Reshaping a minibinder against a Vibrionaceae Lipo-like protein

The site on this Lipo-like protein from Vibrionaceae posed a problem of mixed chemistry. Its strands and loops placed arginines, lysines and acids among threonines and small hydrophobic residues, so a binder had to cover nonpolar surface while accommodating charge. Nothing was measured in a laboratory: all structures were computed, and each effect was judged from the predicted interface.

Target sequence: MTMNLRNWMLASAVGVLLVGCAQTENEAVKENMAQSADMVEVTGTLAYRERIALPDNAEVTVTLEDTSLADAKAVVLDTQTFTTEGKQVPFSFSLSYNSADIDPRHTYNVRAQIRVDGKLRFTTDTAVRVITDIEQTHEVAIRLVGVR

Starting binder: ENEFLKFINFLKKIVKRVSSGELYEDDYIQLDFLERLVRRDPNYDRKFIKLMLYDFVEDFVEDYIKSKLQ

Predicted complex (target, then binder):
Amino acid sequence: MTMNLRNWMLASAVGVLLVGCAQTENEAVKENMAQSADMVEVTGTLAYRERIALPDNAEVTVTLEDTSLADAKAVVLDTQTFTTEGKQVPFSFSLSYNSADIDPRHTYNVRAQIRVDGKLRFTTDTAVRVITDIEQTHEVAIRLVGVR
Amino acid sequence: ENEFLKFINFLKKIVKRVSSGELYEDDYIQLDFLERLVRRDPNYDRKFIKLMLYDFVEDFVEDYIKSKLQ
Repeated sequence: MTMNLRNWMLASAVGVLLVGCAQTENEAVKENMAQSADMVEVTGTLAYRERIALPDNAEVTVTLEDTSLADAKAVVLDTQTFTTEGKQVPFSFSLSYNSADIDPRHTYNVRAQIRVDGKLRFTTDTAVRVITDIEQTHEVAIRLVGVR
Repeated sequence: ENEFLKFINFLKKIVKRVSSGELYEDDYIQLDFLERLVRRDPNYDRKFIKLMLYDFVEDFVEDYIKSKLQ
């Protein structure tokens, strides 16, 4: 059980590093994606309105999910996790999915959470629809709210 | 009475009953947050509440079972 969690954390760390590098060279990444035509990005920003600074070790998690089954747990397509490292909102994120895995009849959402010392502090409070949404397909500004 | 509120409060009682000190504190905070959304936001997102409660129940049950098998 602990081995599965450690493997998941390692995969997340690699994903964060690749996204960080790709943000400065998005043009080059898009050219390479033409050769692997199935991978598409969902990007955006996340922020909250409360005038509260985050500590350096706050952890931000952004998750792309298939939420089509009303009475079931969402199916995760991608997750990005990063620490704030002295930065404050707004934070940029990038999630990816294989376009072959998308069903146009399905609903896909992004959720985001910020934890401090393992405790939830900020979260999305609505299902933020992407991909199969008319207005928000691949770029979204996400607002978080405080849980206190 | 709102069905989400009834279910959320039921879950809060269960969390308190099985809690030992600091265990499950974050679960109670999440349920309290969902309760406040339903009570204070007249236009709360019903789909969001359902998604959160489904995830909560599955995660909580899994954690509880694991704690009993140790």

The 70-residue binder met the site mainly through its second and third helices and the loop between them. Each design carried swaps in the current reference, initially the starting binder, and was compared with it.

1. E58→V replaced a helix 3 glutamate that lay against target K73. Predicted binding was much weaker, and no reliable pose emerged. A short, neutral valine probably suited the lysine less well than a long acid.

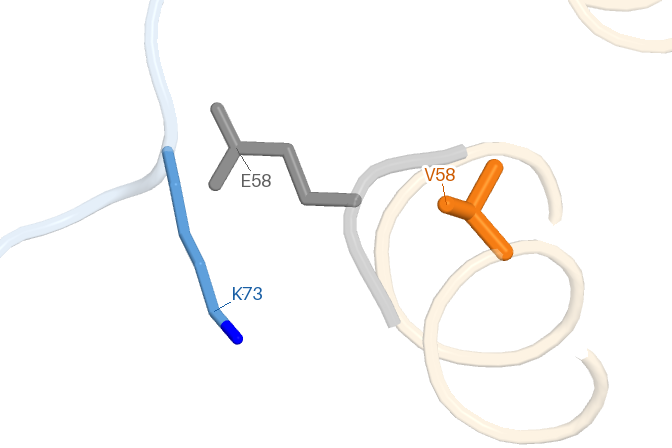
E58→V overlaid on the earlier pose beside target K73, with the old side chain gray, the new one orange and target residues blue. Dashes in these pictures mark polar contacts in a single prediction; only those that persist from model to model count as bonds in the text.

2. D27→Y changed a helix 2 residue with no consistent target contact. The predicted effect was positive, and this design became the reference. Tyrosine made no lasting contact either, so its influence was presumably indirect. Binder E22 now met target K119, binder R40 paired with target D125, and binder F48 reached target R111, while binder D45 gave up its hydrogen bonds to target T126 and A127.

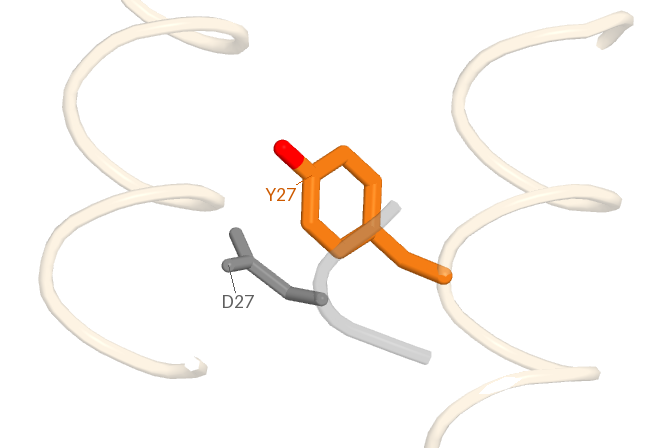
D27→Y, with no target residue near enough to draw.

3. D55→T altered the helix 3 aspartate that formed a salt bridge with target R111. Predicted affinity fell sharply. Threonine only grazed the arginine, the pose moved, and binder F48 also lost R111. The ion pair may have held this helix in place.

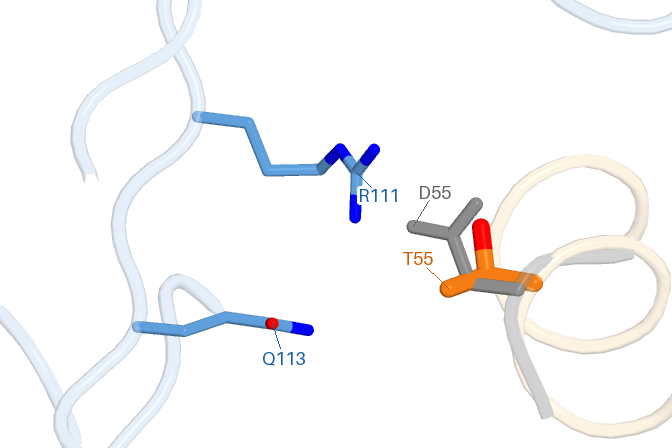
D55→T with target R111 and Q113.

4. L37→E exchanged a helix 2 leucine resting on target D125. The swap was predicted to be very damaging. No dependable pose was found, plausibly because it set one carboxylate against another.

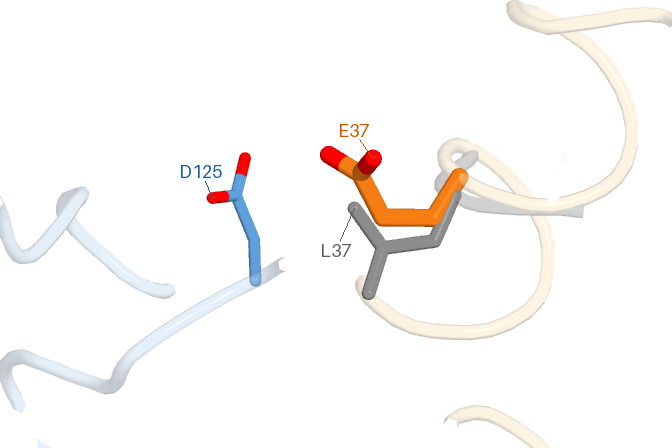
L37→E overlaid on the earlier pose beside target D125.

5. I29→P and L51→Q came together; the isoleucine had touched target V147, and the leucine target T67 and A74. The pair was predicted to be tolerated, with no clear change, and was not kept. Proline only brushed target V147 and R148, while glutamine hydrogen-bonded to the backbone of target A74. That bond might have offset lost packing, including that of binder F48 on target R111.

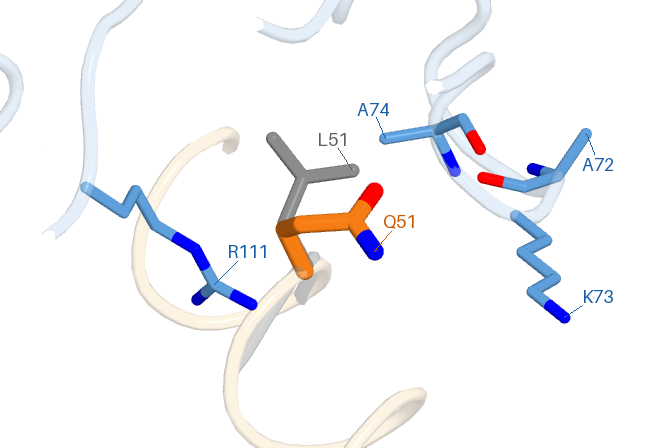
L51→Q with target A72, K73, A74 and R111.

6. D55→E lengthened the acid paired with target R111 by one methylene. The predicted effect was strongly negative. The salt bridge survived, but the glutamate lay near the like charge of target E65, and binder R40, K47 and F48 each lost a contact. Taken with the threonine result, this suggested that both charge and reach mattered.

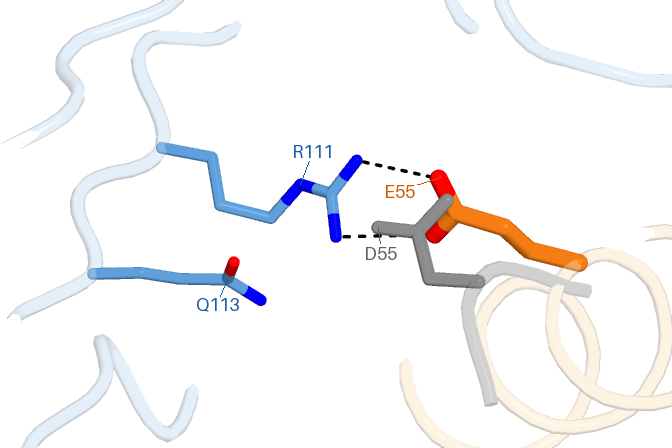
D55→E with target R111 and Q113.

7. D26→S and D45→L removed two acids, one on helix 2 against target K119 and one in the loop, just touching target A127. Predicted binding was far weaker. With no trustworthy pose, the loss could not be assigned to either swap.

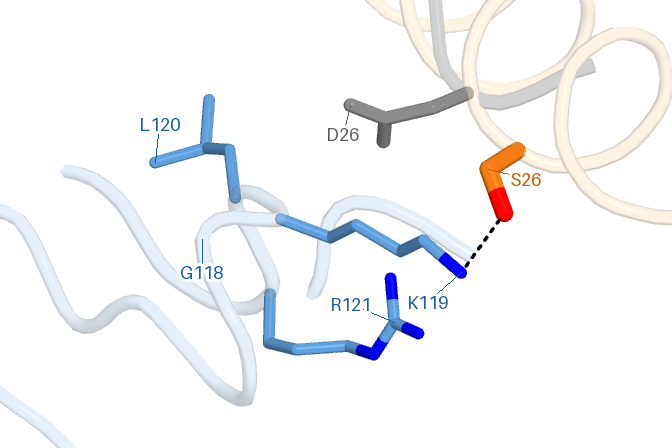
D26→S with target G118, K119, L120 and R121.

8. L37→I and D55→N changed the residues facing target D125 and R111, respectively. Together they were predicted to weaken binding greatly, and no convincing pose remained. Asparagine's lack of charge fitted the earlier results at position 55, but the branched isoleucine could also have contributed.

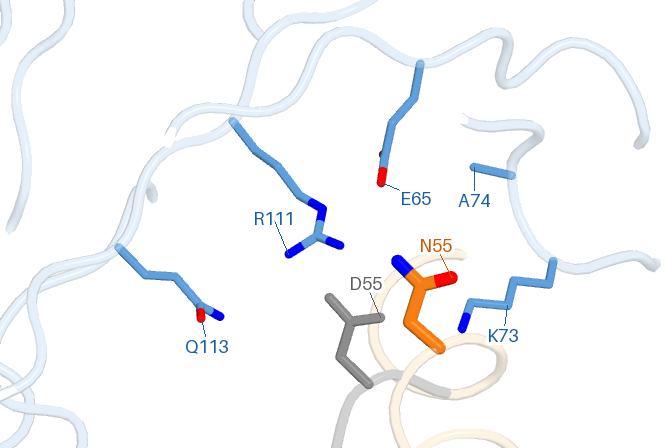
D55→N with target E65, K73, R111 and Q113.

9. F33→W enlarged the helix 2 ring that sat on target T123, V145 and V147. Predicted affinity fell. Tryptophan reached target D125 and hydrogen-bonded to the backbone of target G146, but left V145, and binder R36 lost its bond to the V147 backbone. The larger ring apparently fitted the patch less well.

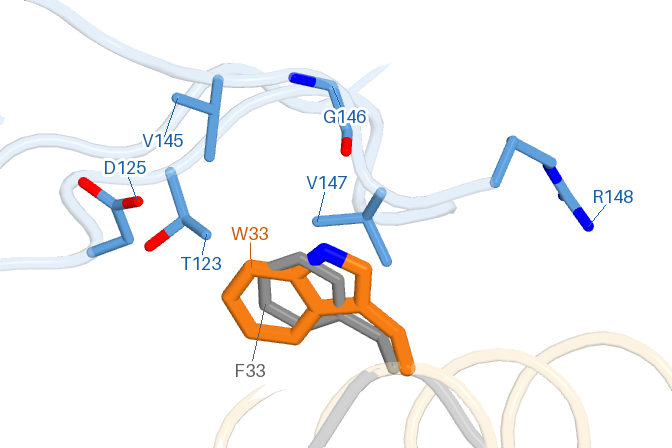
F33→W with target T123, D125 and V145 to R148.

10. D45→V changed only the loop aspartate that skimmed target A127. The predicted effect was severely negative, with no credible pose. So light a contact did not explain this; the aspartate may have shaped the loop or capped helix 3. The loss hinted that D45→L could have mattered in design 7.

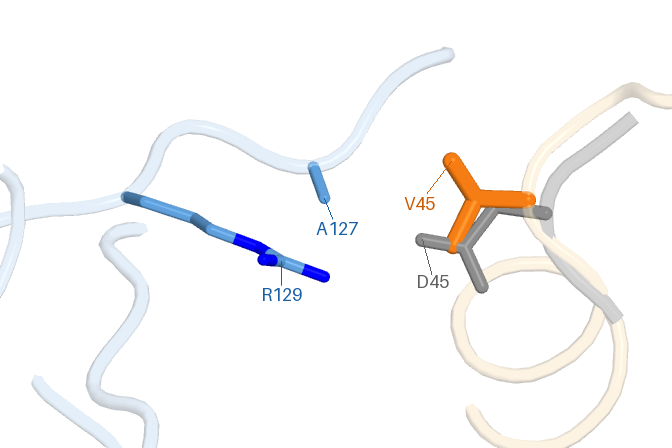
D45→V overlaid on the earlier pose near target A127 and R129.

11. Q30→Y put a ring where a helix 2 glutamine had lain against target L120. It was predicted to weaken binding substantially. Tyrosine still touched L120, but the binder shifted. Its D45 regained bonds to target T126 and A127, while its E22 and D26 left target K119 and its R40 left target D125. The ring was probably too bulky for the earlier arrangement.

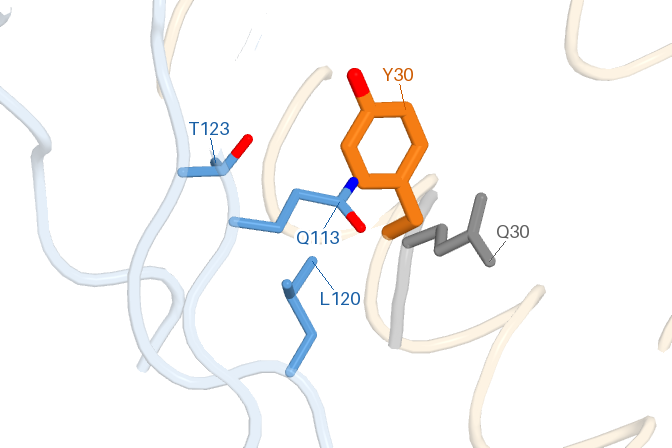
Q30→Y with target Q113, L120 and T123.

12. D26→E extended the acid lying against target K119. Predicted binding was stronger, making this the new reference. Glutamate kept that contact, hydrogen-bonded to the backbone of target L120 and formed a salt bridge with target R121, although binder E22 no longer packed against K119. The extra reach seemed to suit this basic stretch.

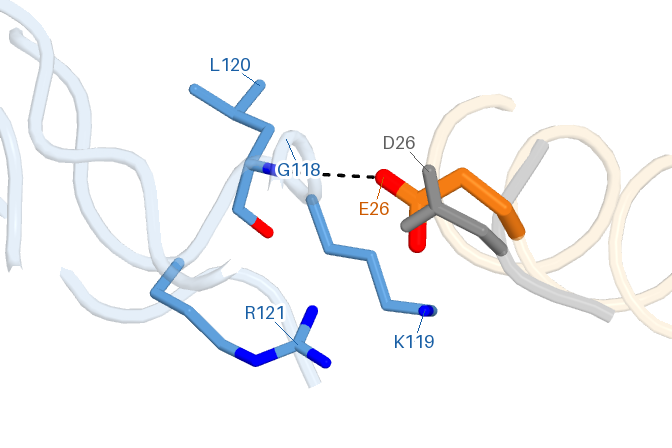
D26→E with target G118, K119, L120 and R121.

13. I29→P was now made alone, at an isoleucine that in this reference leaned on target R148. The predicted effect was negative. Proline made only glancing contact with target V147 and R148. Binder E26 traded target R121 for R115, and binder E22 and R40 lost salt bridges. Reduced packing or helix strain were possible causes; design 5 had differed in both its reference and its second swap.

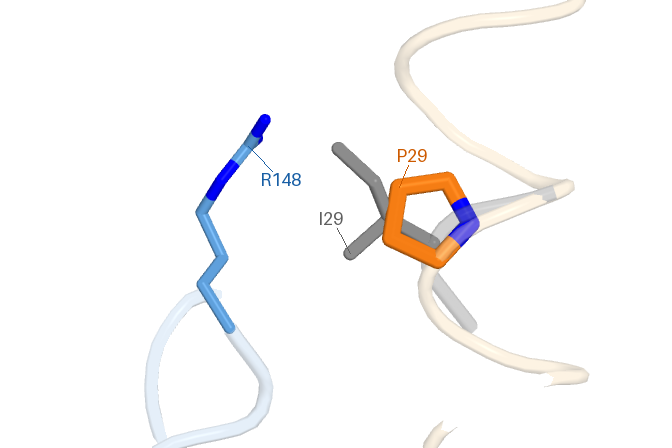
I29→P with target R148.

14. K47→R and K50→R replaced helix 3 lysines, the first hydrogen-bonded to the backbone of target T67 and the second paired with target D71. The predicted effect was neutral, and the reference stayed. Binder R47 still touched T67, binder R50 bonded to the backbone of target A70, and binder E26 gained a salt bridge with target R148. Gains and losses apparently balanced.

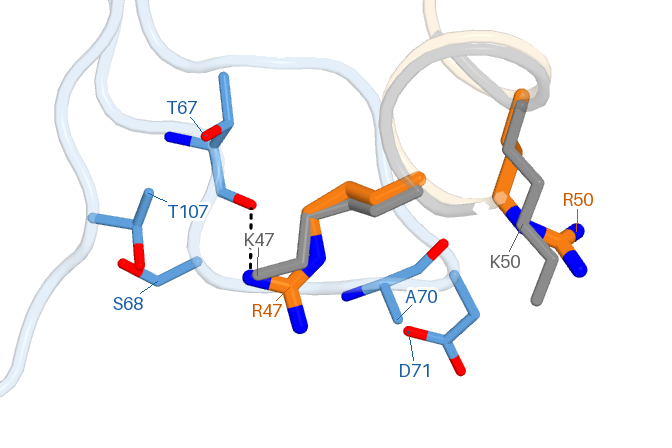
K47→R and K50→R with target T67, A70 and D71.

15. Y54→R and E58→Q changed two helix 3 residues. The tyrosine had covered target D71 and A72 and bonded to the D71 backbone, while the glutamate had paired with target K73. Predicted affinity dropped steeply. Both replacements hardly touched this target loop, the pose moved, and salt bridges along helix 2 were lost or rearranged. Losing the ring, the acid or both could have been responsible.

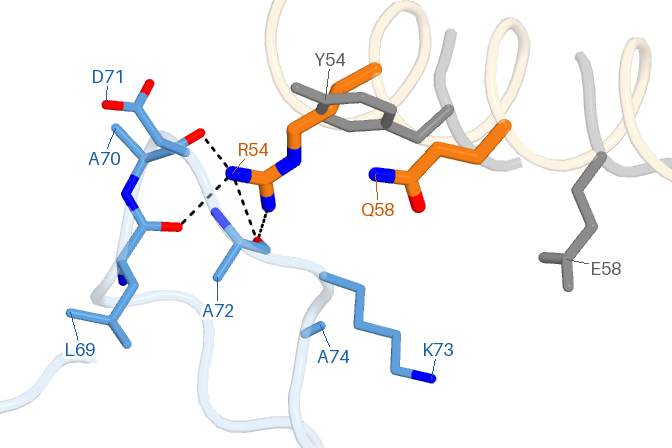
Y54→R and E58→Q with target L69 to A74.

16. L51→G and M52→E replaced a leucine on target T67 and A74 and a methionine lightly touching target R111, T123 and T124. The combination was predicted to be highly damaging and gave no reliable pose. Glycine removes packing and tends to destabilize helices, while glutamate adds a charge that is costly to bury, so either could have contributed.

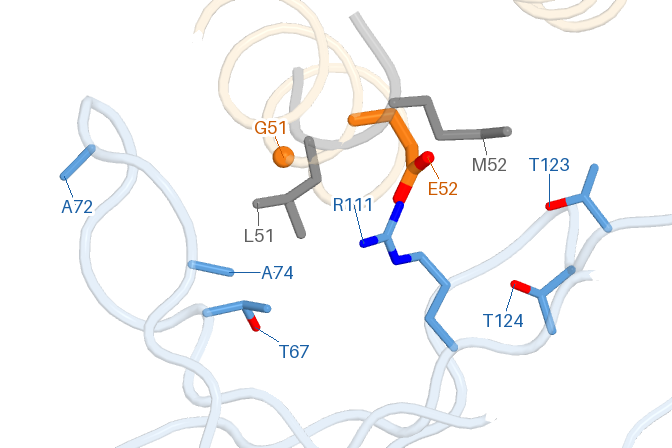
L51→G and M52→E with target T67, A74, R111, T123 and T124.

17. I29→E placed an acid where isoleucine leaned on target R148. Predicted binding was weaker. Glutamate did form a salt bridge with R148, but on helix 3, binder K50 and Y54 lost their polar bonds to target D71. The local contacts did not explain the decline, though glutamate and proline both gave up isoleucine's hydrophobic bulk.

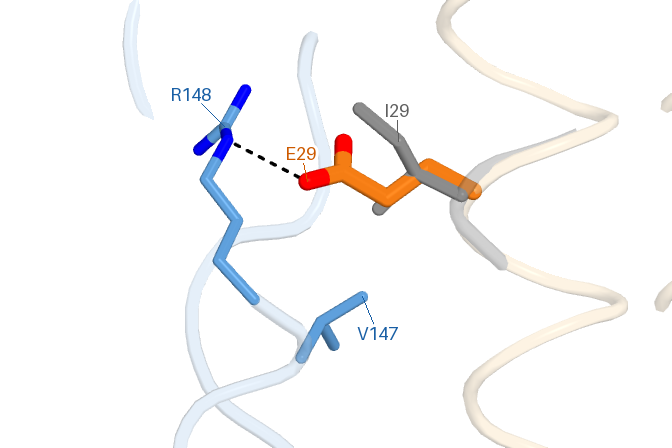
I29→E with target V147 and R148.

18. R40→K and K47→T changed the arginine paired with target D125 and the lysine bonded to the backbone of target T67. The pair was predicted to be advantageous and was carried forward. Binder K40 held no consistent contact, and binder T47 only brushed target T67 and A127. However, binder D45 settled onto target T126 and bonded to the A127 backbone, and binder L51 reached target R111. This resettling may have outweighed the contacts lost by binder F48, K50 and Y54, but neither swap could be credited alone.

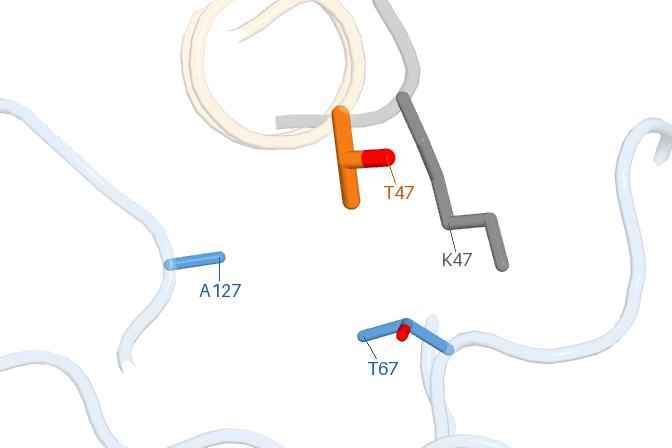
K47→T with target T67 and A127.

19. F33→Y added a hydroxyl to the ring on target T123, V145 and V147. The predicted effect was strongly negative. Tyrosine hydrogen-bonded to the backbone of target T124 but, like tryptophan, lost V145. In both cases a new polar bond seemed a poor exchange for phenylalanine's nonpolar fit.

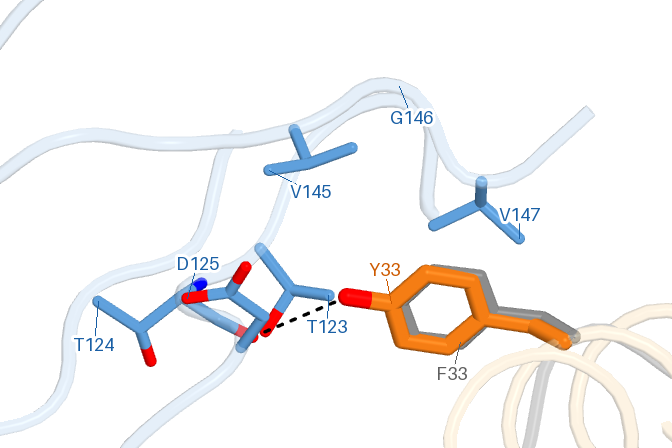
F33→Y with target T123 to D125 and V145 to V147.

Design 18 was the best overall, carrying D26→E, D27→Y, R40→K and K47→T. Its predicted binding was far stronger than that of the starting binder, and its interface was modelled with confidence.

Final binder: ENEFLKFINFLKKIVKRVSSGELYEEYYIQLDFLERLVRKDPNYDRTFIKLMLYDFVEDFVEDYIKSKLQ

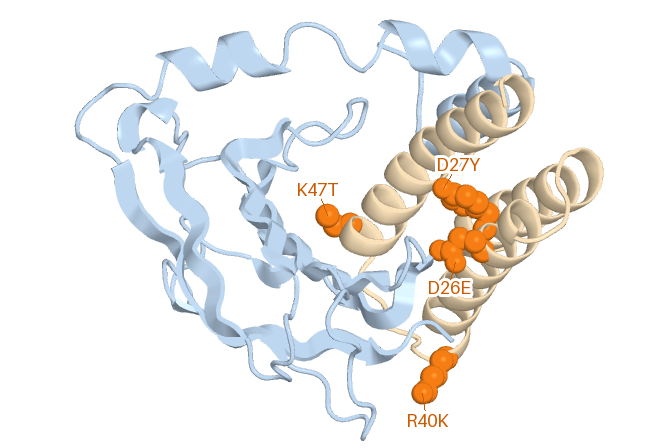
The final complex, with the target pale blue, the binder pale orange and the changed side chains as orange spheres.

Against this target, the predictions favored well-placed acids opposite the basic residues: a long glutamate at binder position 26 near target K119 and R148, a short aspartate at 55 against target R111, and glutamate at 58 against target K73. They also favored aspartate at loop position 45. Nonpolar packing came from binder F33 on target T123, V145 and V147, I29 on target R148, and L37 on target D125. Binder F48, L51 and Y54 carried helix 3 contacts, and helix 1 phenylalanines met the target's N-terminal helix, though none of these was swapped alone. Tyrosine at 27 and the K40 and T47 pair were favored despite little direct contact.

The predictions disfavored an acid facing target D125, valine at 45 or 58, proline or glutamate as lone swaps at 29, tyrosine at 30, and larger or more polar rings at 33. A new hydrogen bond or salt bridge was often not enough when contacts elsewhere were lost.